# Reshaping a nanobody against a Telluria group cytoplasmic protein

The target, a cytoplasmic protein from the Telluria group or one domain of it: MKTEVAQELSNQLSDILGQLDNSVRLVMENCKEEEFHSFREGIGKVMGALVLDVMEPLYATNPEVKPADYA

The starting nanobody: QVQLQESGGGLVQPGGSLRLSCTASESILSIIFRGWYRQISGKERELVARILVMVGDPDYSDSVKGRFTITRDNTKNTVYLQMNSLKRGDTAVYYCNALEIVDHQLTGIWGQGTQVTVSS

Backbone model:
């Protein structure tokens, strides 16, 4: 895909990861340990799928948008 | 800052076994995966095995599938790589790795590496 589109996707997907991470932190700070553990596990599955099935294929096609410290 | 410490490398004969350990200095809240990469002399670093920490299913490179097993112990912040049926081609520096989120960005953490040598 065009670099401009790939860069915008990378930015949007990073923001989505950030929001998912923020939701785990909200539960960590405000909920019981069992609720936190359960919620974190669920969100972790979502983040894993986003990275493996969406972000890694994007980086393979458009390596110029891959974060510098990524693998 | 989280640090990763590998141990368990060494010299082994073909057909032998080794177990690598990788301990994180603290629990990583925003962890995506933990895993192992290796660098064979003269080649680029390549994936060996990784585990999506919250999913639990491991992912292996074709060259090690059926011979290597990745497992985790979350109570010790430790990931293990059991390496069986070792071959001369497995000789490499093995690096443990964690992928986390820092400031909305995927961020890789790397250990210093441990040498594995398969030689008769």
């Amino acid at each position: 895909m065009k670099t401009e589109v790939a860069q915008e996707l990378s930015n949007q997907l990073s923001d989505i990861l950030g929001q998912l991470d923020n939701s785990v932190r909200l539960v960590m700070e405000n909920c019981k340990e069992e609720e936190f553990h359960s919620f974190r596990e669920g969100i972790g599955k979502v983040m894993g799928a986003l990275v493996l099935d969406v972000m890694e294929p994007l980086y393979a096609t458009n390596p110029e948008v891959k974060p510098a410290d990524y693998a | 800052q989280v640090q990763l410490q590998e141990s368990g490398g060494g010299l082994v004969q073909p057909g032998g076994s080794l177990r690598l350990s990788c301990t994180a200095s603290e629990s990583i809240l925003s962890i995506i995966f933990r895993g192992w990469y290796r660098q064979i002399s003269g080649k680029e670093r390549e994936l060996v095995a990784r585990i999506l920490v919250m999913v639990g299913d491991p992912d292996y490179s074709d060259s090690v599938k059926g011979r290597f097993t990745i497992t985790r112990d979350n109570t010790k912040n430790t990931v293990y790589l059991q390496m069986n049926s070792l071959k001369r081609g497995d000789t490499a520096v093995y690096y443990c790795n964690a992928l986390e989120i820092v400031d909305h960005q995927l961020t890789g953490i790397w250990g210093q590496g441990t040498q594995v040598t398969v030689s008769s």

Residues are numbered sequentially along each chain, not by an antibody scheme. The target's site is mostly helical, with a hydrophobic surface (Leu17, Met47, Val51, Leu52, Met55), charged residues (Asp21, Arg25, Arg40, Lys45, Glu56) and a terminal loop bearing Tyr70. All three of the nanobody's CDR loops touch it, as does the framework. Every structure and every effect on binding here is a computer prediction, not a measurement.

## Leu29Pro, Met54Arg, Val55Thr and Pro58Thr

With these replacements in CDR1 and CDR2, the modelled interface deteriorates sharply. Leu29 lies against the target's Arg25, Met28, Phe36 and Arg40, whereas proline makes no lasting contact. Arg54 trades packing on target Arg40 and Gly44 for a salt bridge to Asp21, Thr55 leaves target Lys45, and position 58 stays out of contact. The lost packing may matter, but no replacement can be blamed individually.

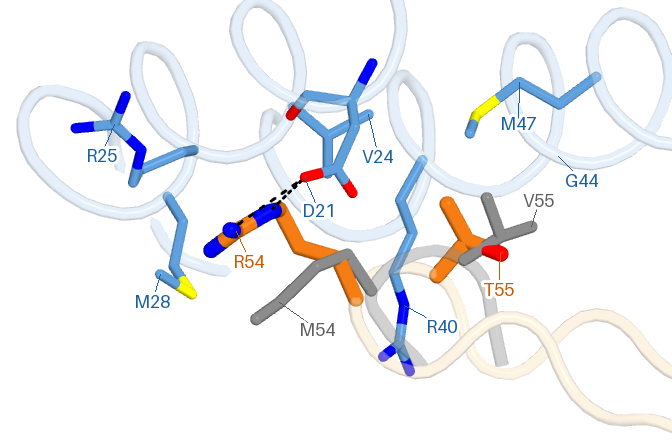
Met54Arg and Val55Thr near target Asp21, Arg40 and Gly44, with the old binder overlaid on the new pose: old side chains gray, new ones orange, target residues blue. Throughout, dashed lines are the polar contacts of just the one model drawn; the text counts only contacts that most of the models share.

## Leu29Met and Leu99Tyr

This pair makes the modelled interface deteriorate greatly. Met29 keeps most of leucine's partners but loses target Arg40. In CDR3, the bulkier Tyr99 shifts from target Tyr70 to Ala71, which framework residues Tyr37 and Trp110 stop touching. Either replacement could be responsible.

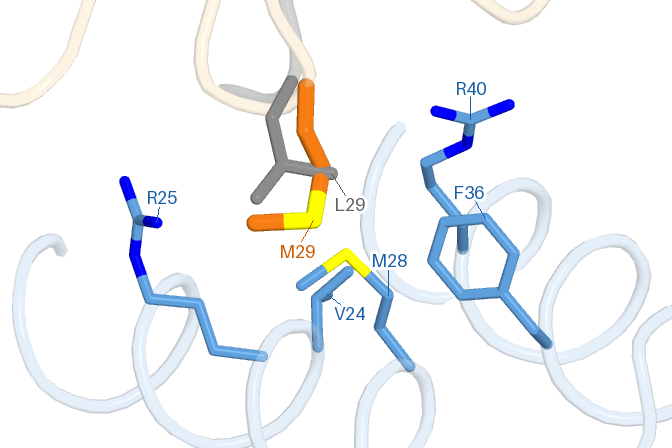
Leu29Met beside target Arg25, Met28, Phe36 and Arg40.

## Val55Leu

The modelled interface deteriorates steeply with Val55Leu alone. Both CDR2 side chains rest on the target's Lys45, so the contacts do not explain the loss. The position may prefer a short residue branched at the beta carbon.

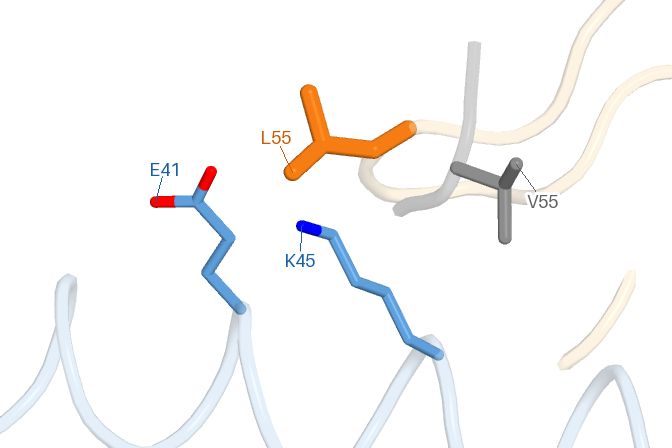
Val55Leu beside target Glu41 and Lys45.

## Ser30His

Under Ser30His, the modelled interface deteriorates. Histidine keeps serine's hydrogen bonds to target Asp21 and Arg25 and adds packing on Asp21. However, its CDR1 neighbor Leu29 loses target Arg25, Phe36 and Arg40, suggesting that the ring fits at the loop's expense.

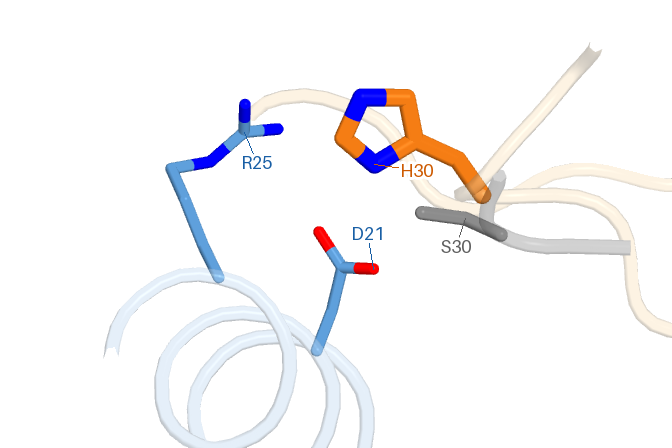
Ser30His beside target Asp21 and Arg25.

## Ser30Thr and Ile32Leu

These conservative CDR1 replacements cause the modelled interface to deteriorate. Thr30 loses serine's hydrogen bonds and only grazes target Arg25. Leu32 keeps target Met47 and reaches Val51, so broader hydrophobic contact does not guarantee a better mutant.

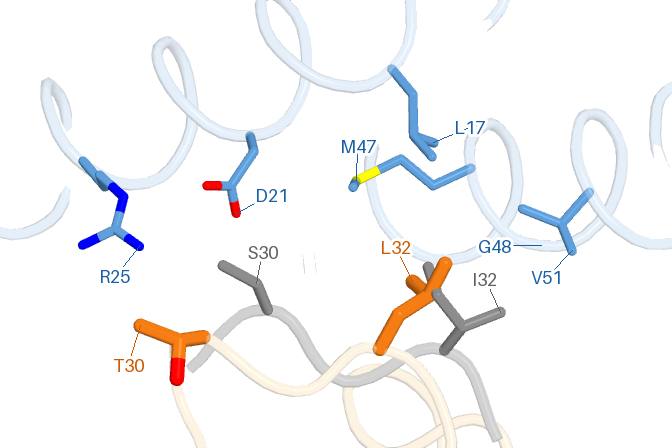
Ser30Thr and Ile32Leu near target Asp21, Arg25, Met47 and Val51.

## Leu52Asn

The modelled interface improves with Leu52Asn, which becomes the running best. In CDR2, leucine's packing on target Gly48 gives way to a hydrogen bond with the backbone of target Gly44. Glycine leaves a helix backbone accessible, which probably suits a short amide. The binder's Met54 also gains target Ile43 and Met47, and its Ile32 gains Leu17.

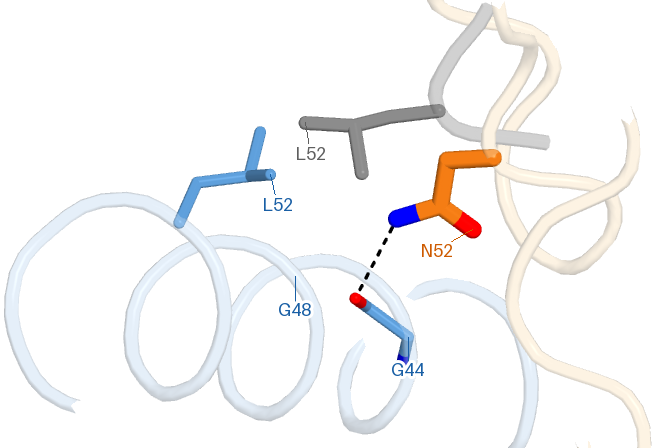
Leu52Asn beside target Gly44, Gly48 and Leu52.

## Arg50Trp

Adding Arg50Trp to the Asn52 design makes the modelled interface deteriorate severely. Arginine in CDR2 forms a salt bridge with target Glu56, while tryptophan packs on target Leu52 instead. The ring cannot balance the glutamate's charge, a likely reason for the loss.

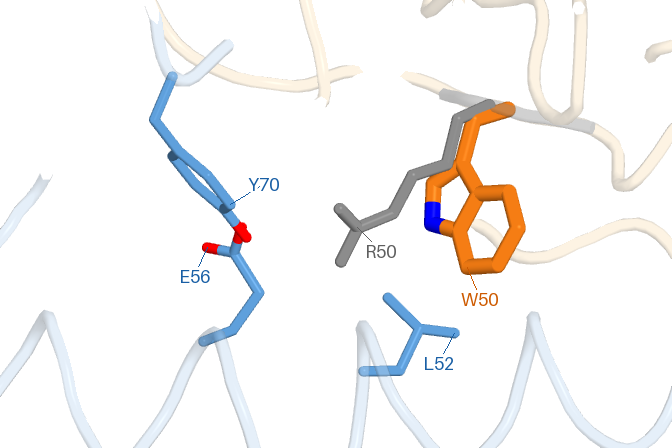
Arg50Trp beside target Leu52, Glu56 and Tyr70.

## Asp59Ile

The modelled interface deteriorates when CDR2 takes Asp59Ile. Aspartate merely brushes the target's Leu52, and isoleucine packs against it. That looks like a gain, so the contacts leave the result unexplained.

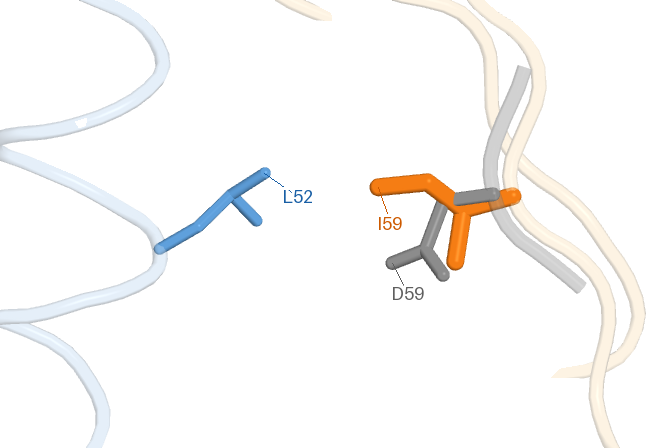
Asp59Ile beside target Leu52.

## Leu106Tyr

Leu106Tyr brings a large deterioration of the modelled interface. This CDR3 leucine sits among target Leu17, Val51, Met55 and Tyr70. Tyrosine loses Met55, and the framework gives up Tyr37's packing on target Ala71 and Trp110's hydrogen bond to the Asp69 backbone. The rigid ring probably fits this hydrophobic patch poorly.

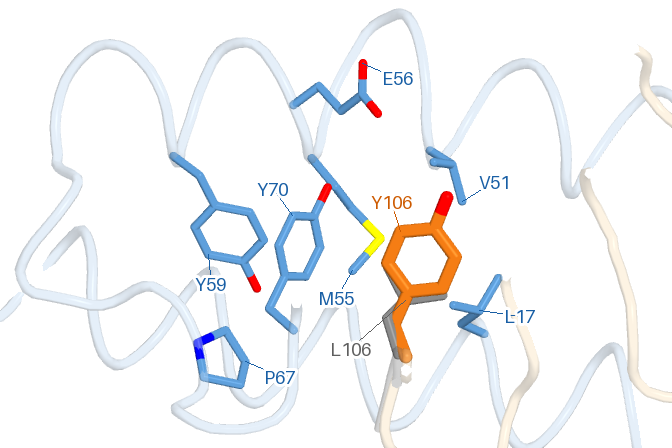
Leu106Tyr among target Leu17, Val51, Met55 and Tyr70.

## Val53Tyr and Leu106Val

Here the modelled interface deteriorates heavily. In CDR2, Tyr53 loses valine's faint touch on target Arg40. Val106 keeps only target Tyr70, apparently too short to reach Leu17, Val51 and Met55. Leucine may be the best-fitting size, though Tyr53 could share the blame.

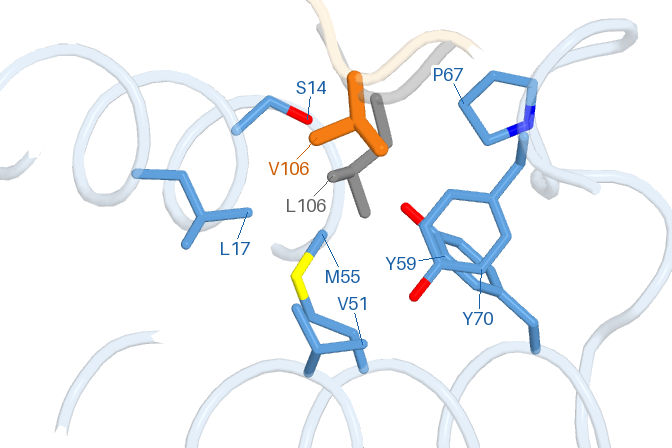
Leu106Val among target Leu17, Val51, Met55 and Tyr70.

## Ile28Thr and Ser30Gly

With this CDR1 pair the modelled interface improves, and both join Asn52 in the running best. Neither residue at position 28 holds a stable contact. Gly30 gives up serine's hydrogen bonds to target Asp21 and Arg25, so new contacts do not account for the gain. Glycine may let the loop settle more easily, but its effect is not separated from that of Thr28.

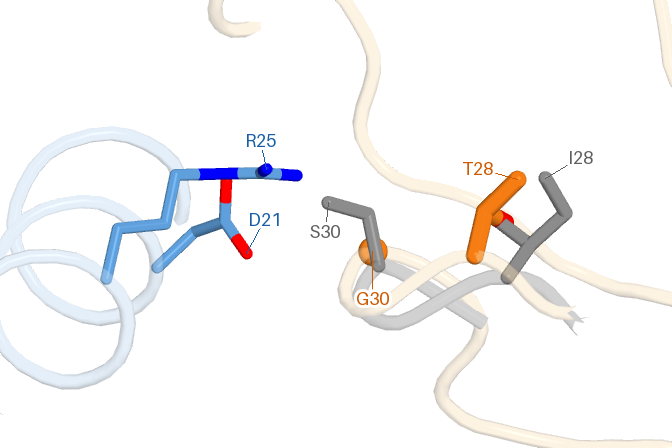
Ile28Thr and Ser30Gly near target Asp21 and Arg25.

## Gly30Phe, Ile32Leu, Phe33Tyr and Ile101Thr

The modelled interface deteriorates markedly in this mutant. In CDR1, Phe30 packs on target Val24, Arg25 and Met28 while Leu29 loses Arg25, hinting at crowding. Leu32 gains target Val51 as Tyr33 loses it. In CDR3, Thr101 exchanges packing on target Leu17 and Asp21 for a hydrogen bond to Asp21 and contact with Met47. The individual effects cannot be untangled.

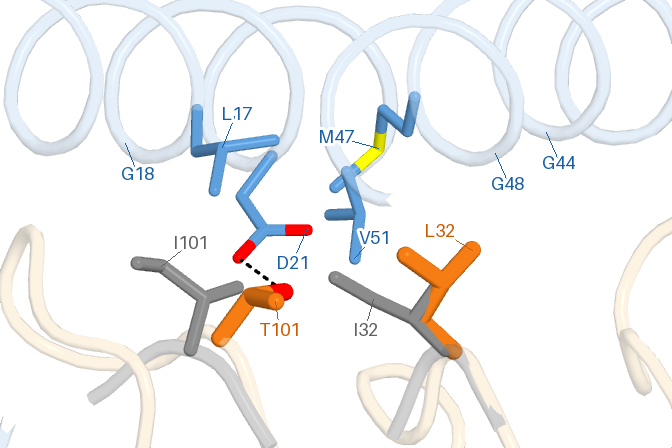
Ile32Leu and Ile101Thr near target Leu17, Asp21, Met47 and Val51.

## Phe33His

With Phe33His, the modelled interface deteriorates. Phenylalanine covers the target's Gly48, Val51 and Leu52, and histidine loses Gly48. A smaller, more polar ring is probably a poorer cover for this nonpolar surface.

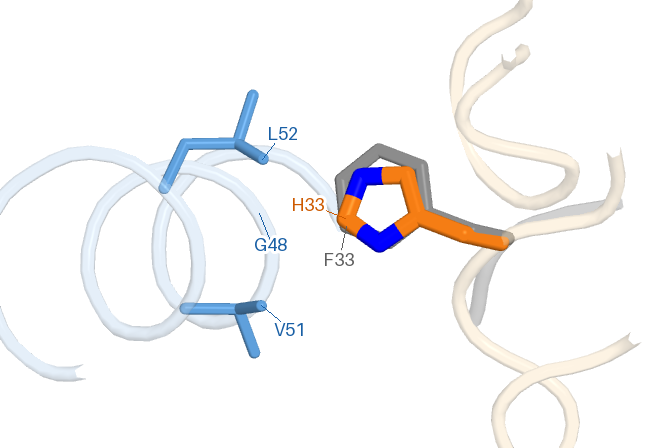
Phe33His beside target Gly48, Val51 and Leu52.

## Phe33Tyr

Phe33Tyr alone leaves the modelled interface essentially unchanged, and the running best keeps phenylalanine. Tyrosine retains target Gly48, Val51 and Leu52. The six-membered ring seems to be what counts, with the hydroxyl simply tolerated.

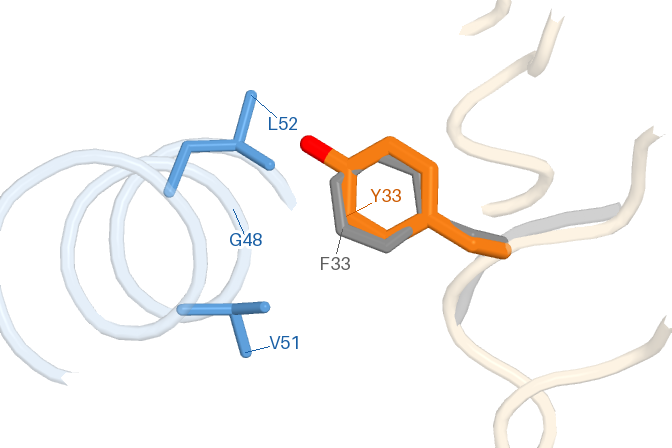
Phe33Tyr beside target Gly48, Val51 and Leu52.

## Leu29Gly and Met54Asp

A large deterioration of the modelled interface follows these replacements. Gly29 has no side chain to lay on target Arg25, Met28, Phe36 and Arg40. Asp54 forms a salt bridge with target Arg40 but loses Ile43 and Met47. The charge pair apparently cannot repay the hydrophobic packing lost across both positions.

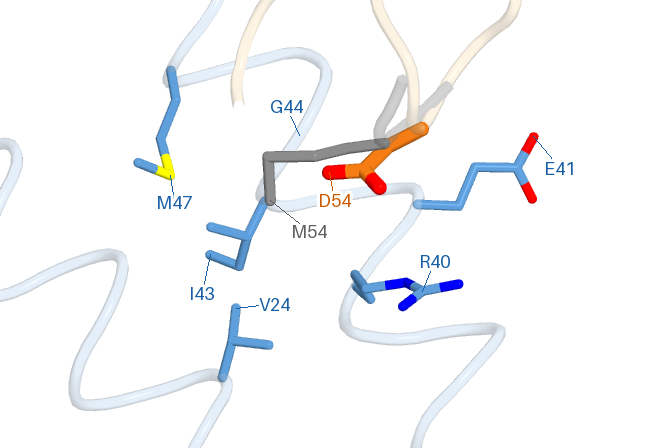
Met54Asp beside target Arg40, Ile43, Gly44 and Met47.

## Ile32Arg

The modelled interface deteriorates sharply under Ile32Arg. Isoleucine rests on target Met47, whereas arginine finds no lasting partner. Its long, charged side chain is probably unsuited to these hydrophobic surroundings.

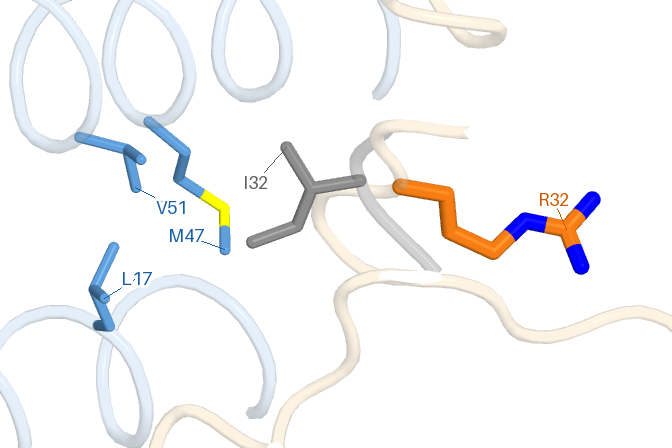
Ile32Arg near target Leu17, Met47 and Val51.

## Val55Thr, Glu100Leu, Val102Arg and Asp103Gly

Together these replacements improve the modelled interface, and all enter the running best. Thr55, shaped like valine, keeps target Gly44 and Lys45. In CDR3, positions 100 and 102 remain out of contact and Gly103 just brushes target Gly18. Elsewhere, the backbones of binder Leu29 and Gly30 gain hydrogen bonds to target Arg25 and Asp21, respectively. Less negative charge may suit the acidic target, or the loops may sit differently, but no single replacement can be credited.

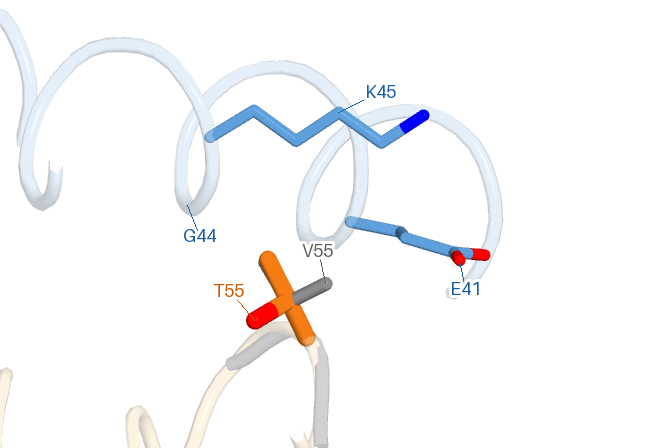
Val55Thr beside target Glu41, Gly44 and Lys45.

## Gly30Asp

Gly30Asp makes the modelled interface deteriorate greatly. Aspartate forms a salt bridge with target Arg25 but sits close to the like-charged Asp21, and the new backbone hydrogen bonds from binder positions 29 and 30 disappear. Repulsion probably adds to the cost of a larger side chain here.

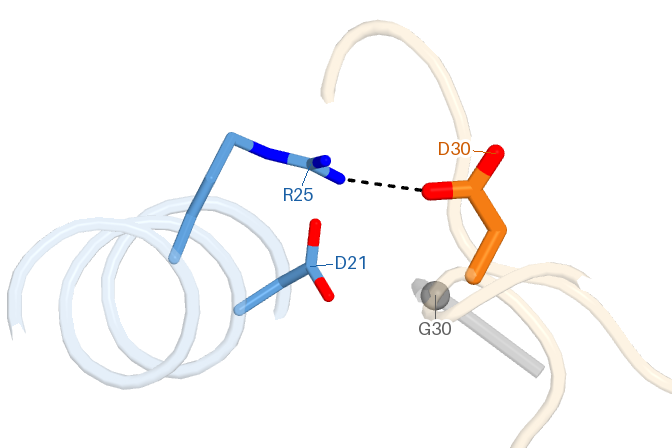
Gly30Asp beside target Asp21 and Arg25.

## Ile101Gln and Arg102Lys

With this CDR3 pair, the modelled interface deteriorates. Gln101 keeps target Leu17 and Gly18 and hydrogen bonds to the Ser14 backbone, but loses Asp21. Position 102 stays out of contact, while binder Leu106 loses target Pro67. Isoleucine may fit better, although the lysine cannot be ruled out as the cause.

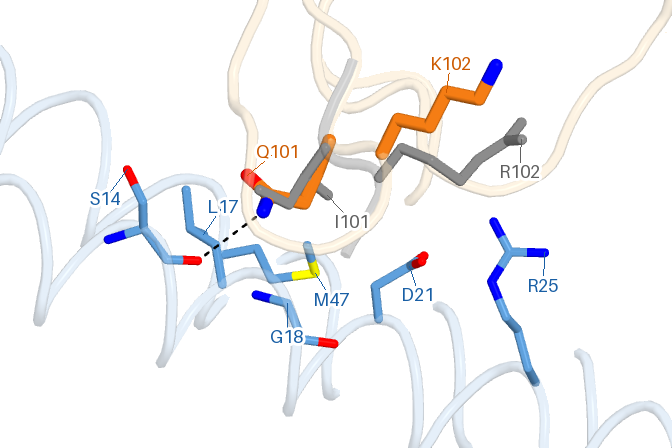
Ile101Gln and Arg102Lys near target Ser14, Leu17, Gly18 and Asp21.

## The resulting nanobody

The best design carries Ile28Thr, Ser30Gly, Leu52Asn, Val55Thr, Glu100Leu, Val102Arg and Asp103Gly. Its modelled interface is far better than the starting one and is predicted with confidence.

Its sequence: QVQLQESGGGLVQPGGSLRLSCTASESTLGIIFRGWYRQISGKERELVARINVMTGDPDYSDSVKGRFTITRDNTKNTVYLQMNSLKRGDTAVYYCNALLIRGHQLTGIWGQGTQVTVSS

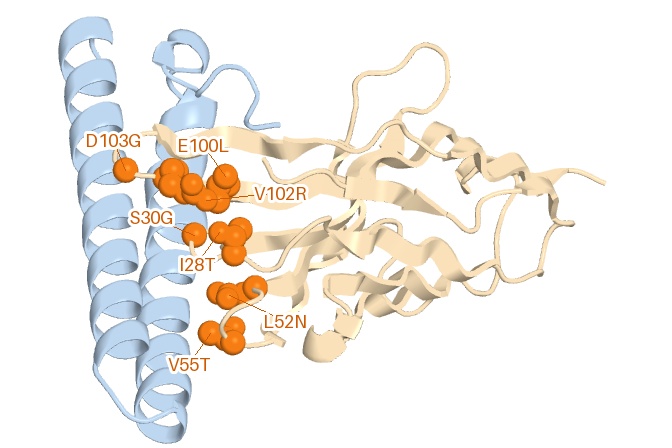
The whole final complex, with the target pale blue, the binder pale orange and the side chains that differ from the start as orange spheres.

## What this target wants from a binder

The predictions favor hydrophobic side chains of well-matched size. In CDR1, Leu29 covers target Met28 and Phe36, Ile32 meets Leu17 and Met47, and phenylalanine or tyrosine at 33 spans Gly48, Val51 and Leu52. In CDR2, Met54 lies on target Ile43 and Met47. In CDR3, Leu99, Ile101 and Leu106 cover the surface from target Leu17 to Tyr70. Support for Leu29, Met54, Leu99 and Ile101 is less direct, since they were replaced only in combinations.

Polar groups are favored at particular spots: Arg50 opposite target Glu56, and Asn52 at the backbone of target Gly44. Binder position 30 does best when small, with glycine's backbone reaching target Asp21, and position 55 suits valine or threonine against target Lys45.

The predictions argue against bulk or negative charge at binder position 30, arginine at 32, histidine at 33, tryptophan at 50, leucine at 55, isoleucine at 59 and tyrosine at 106. A new contact or salt bridge is best judged by what it displaces, including the contacts of neighboring residues.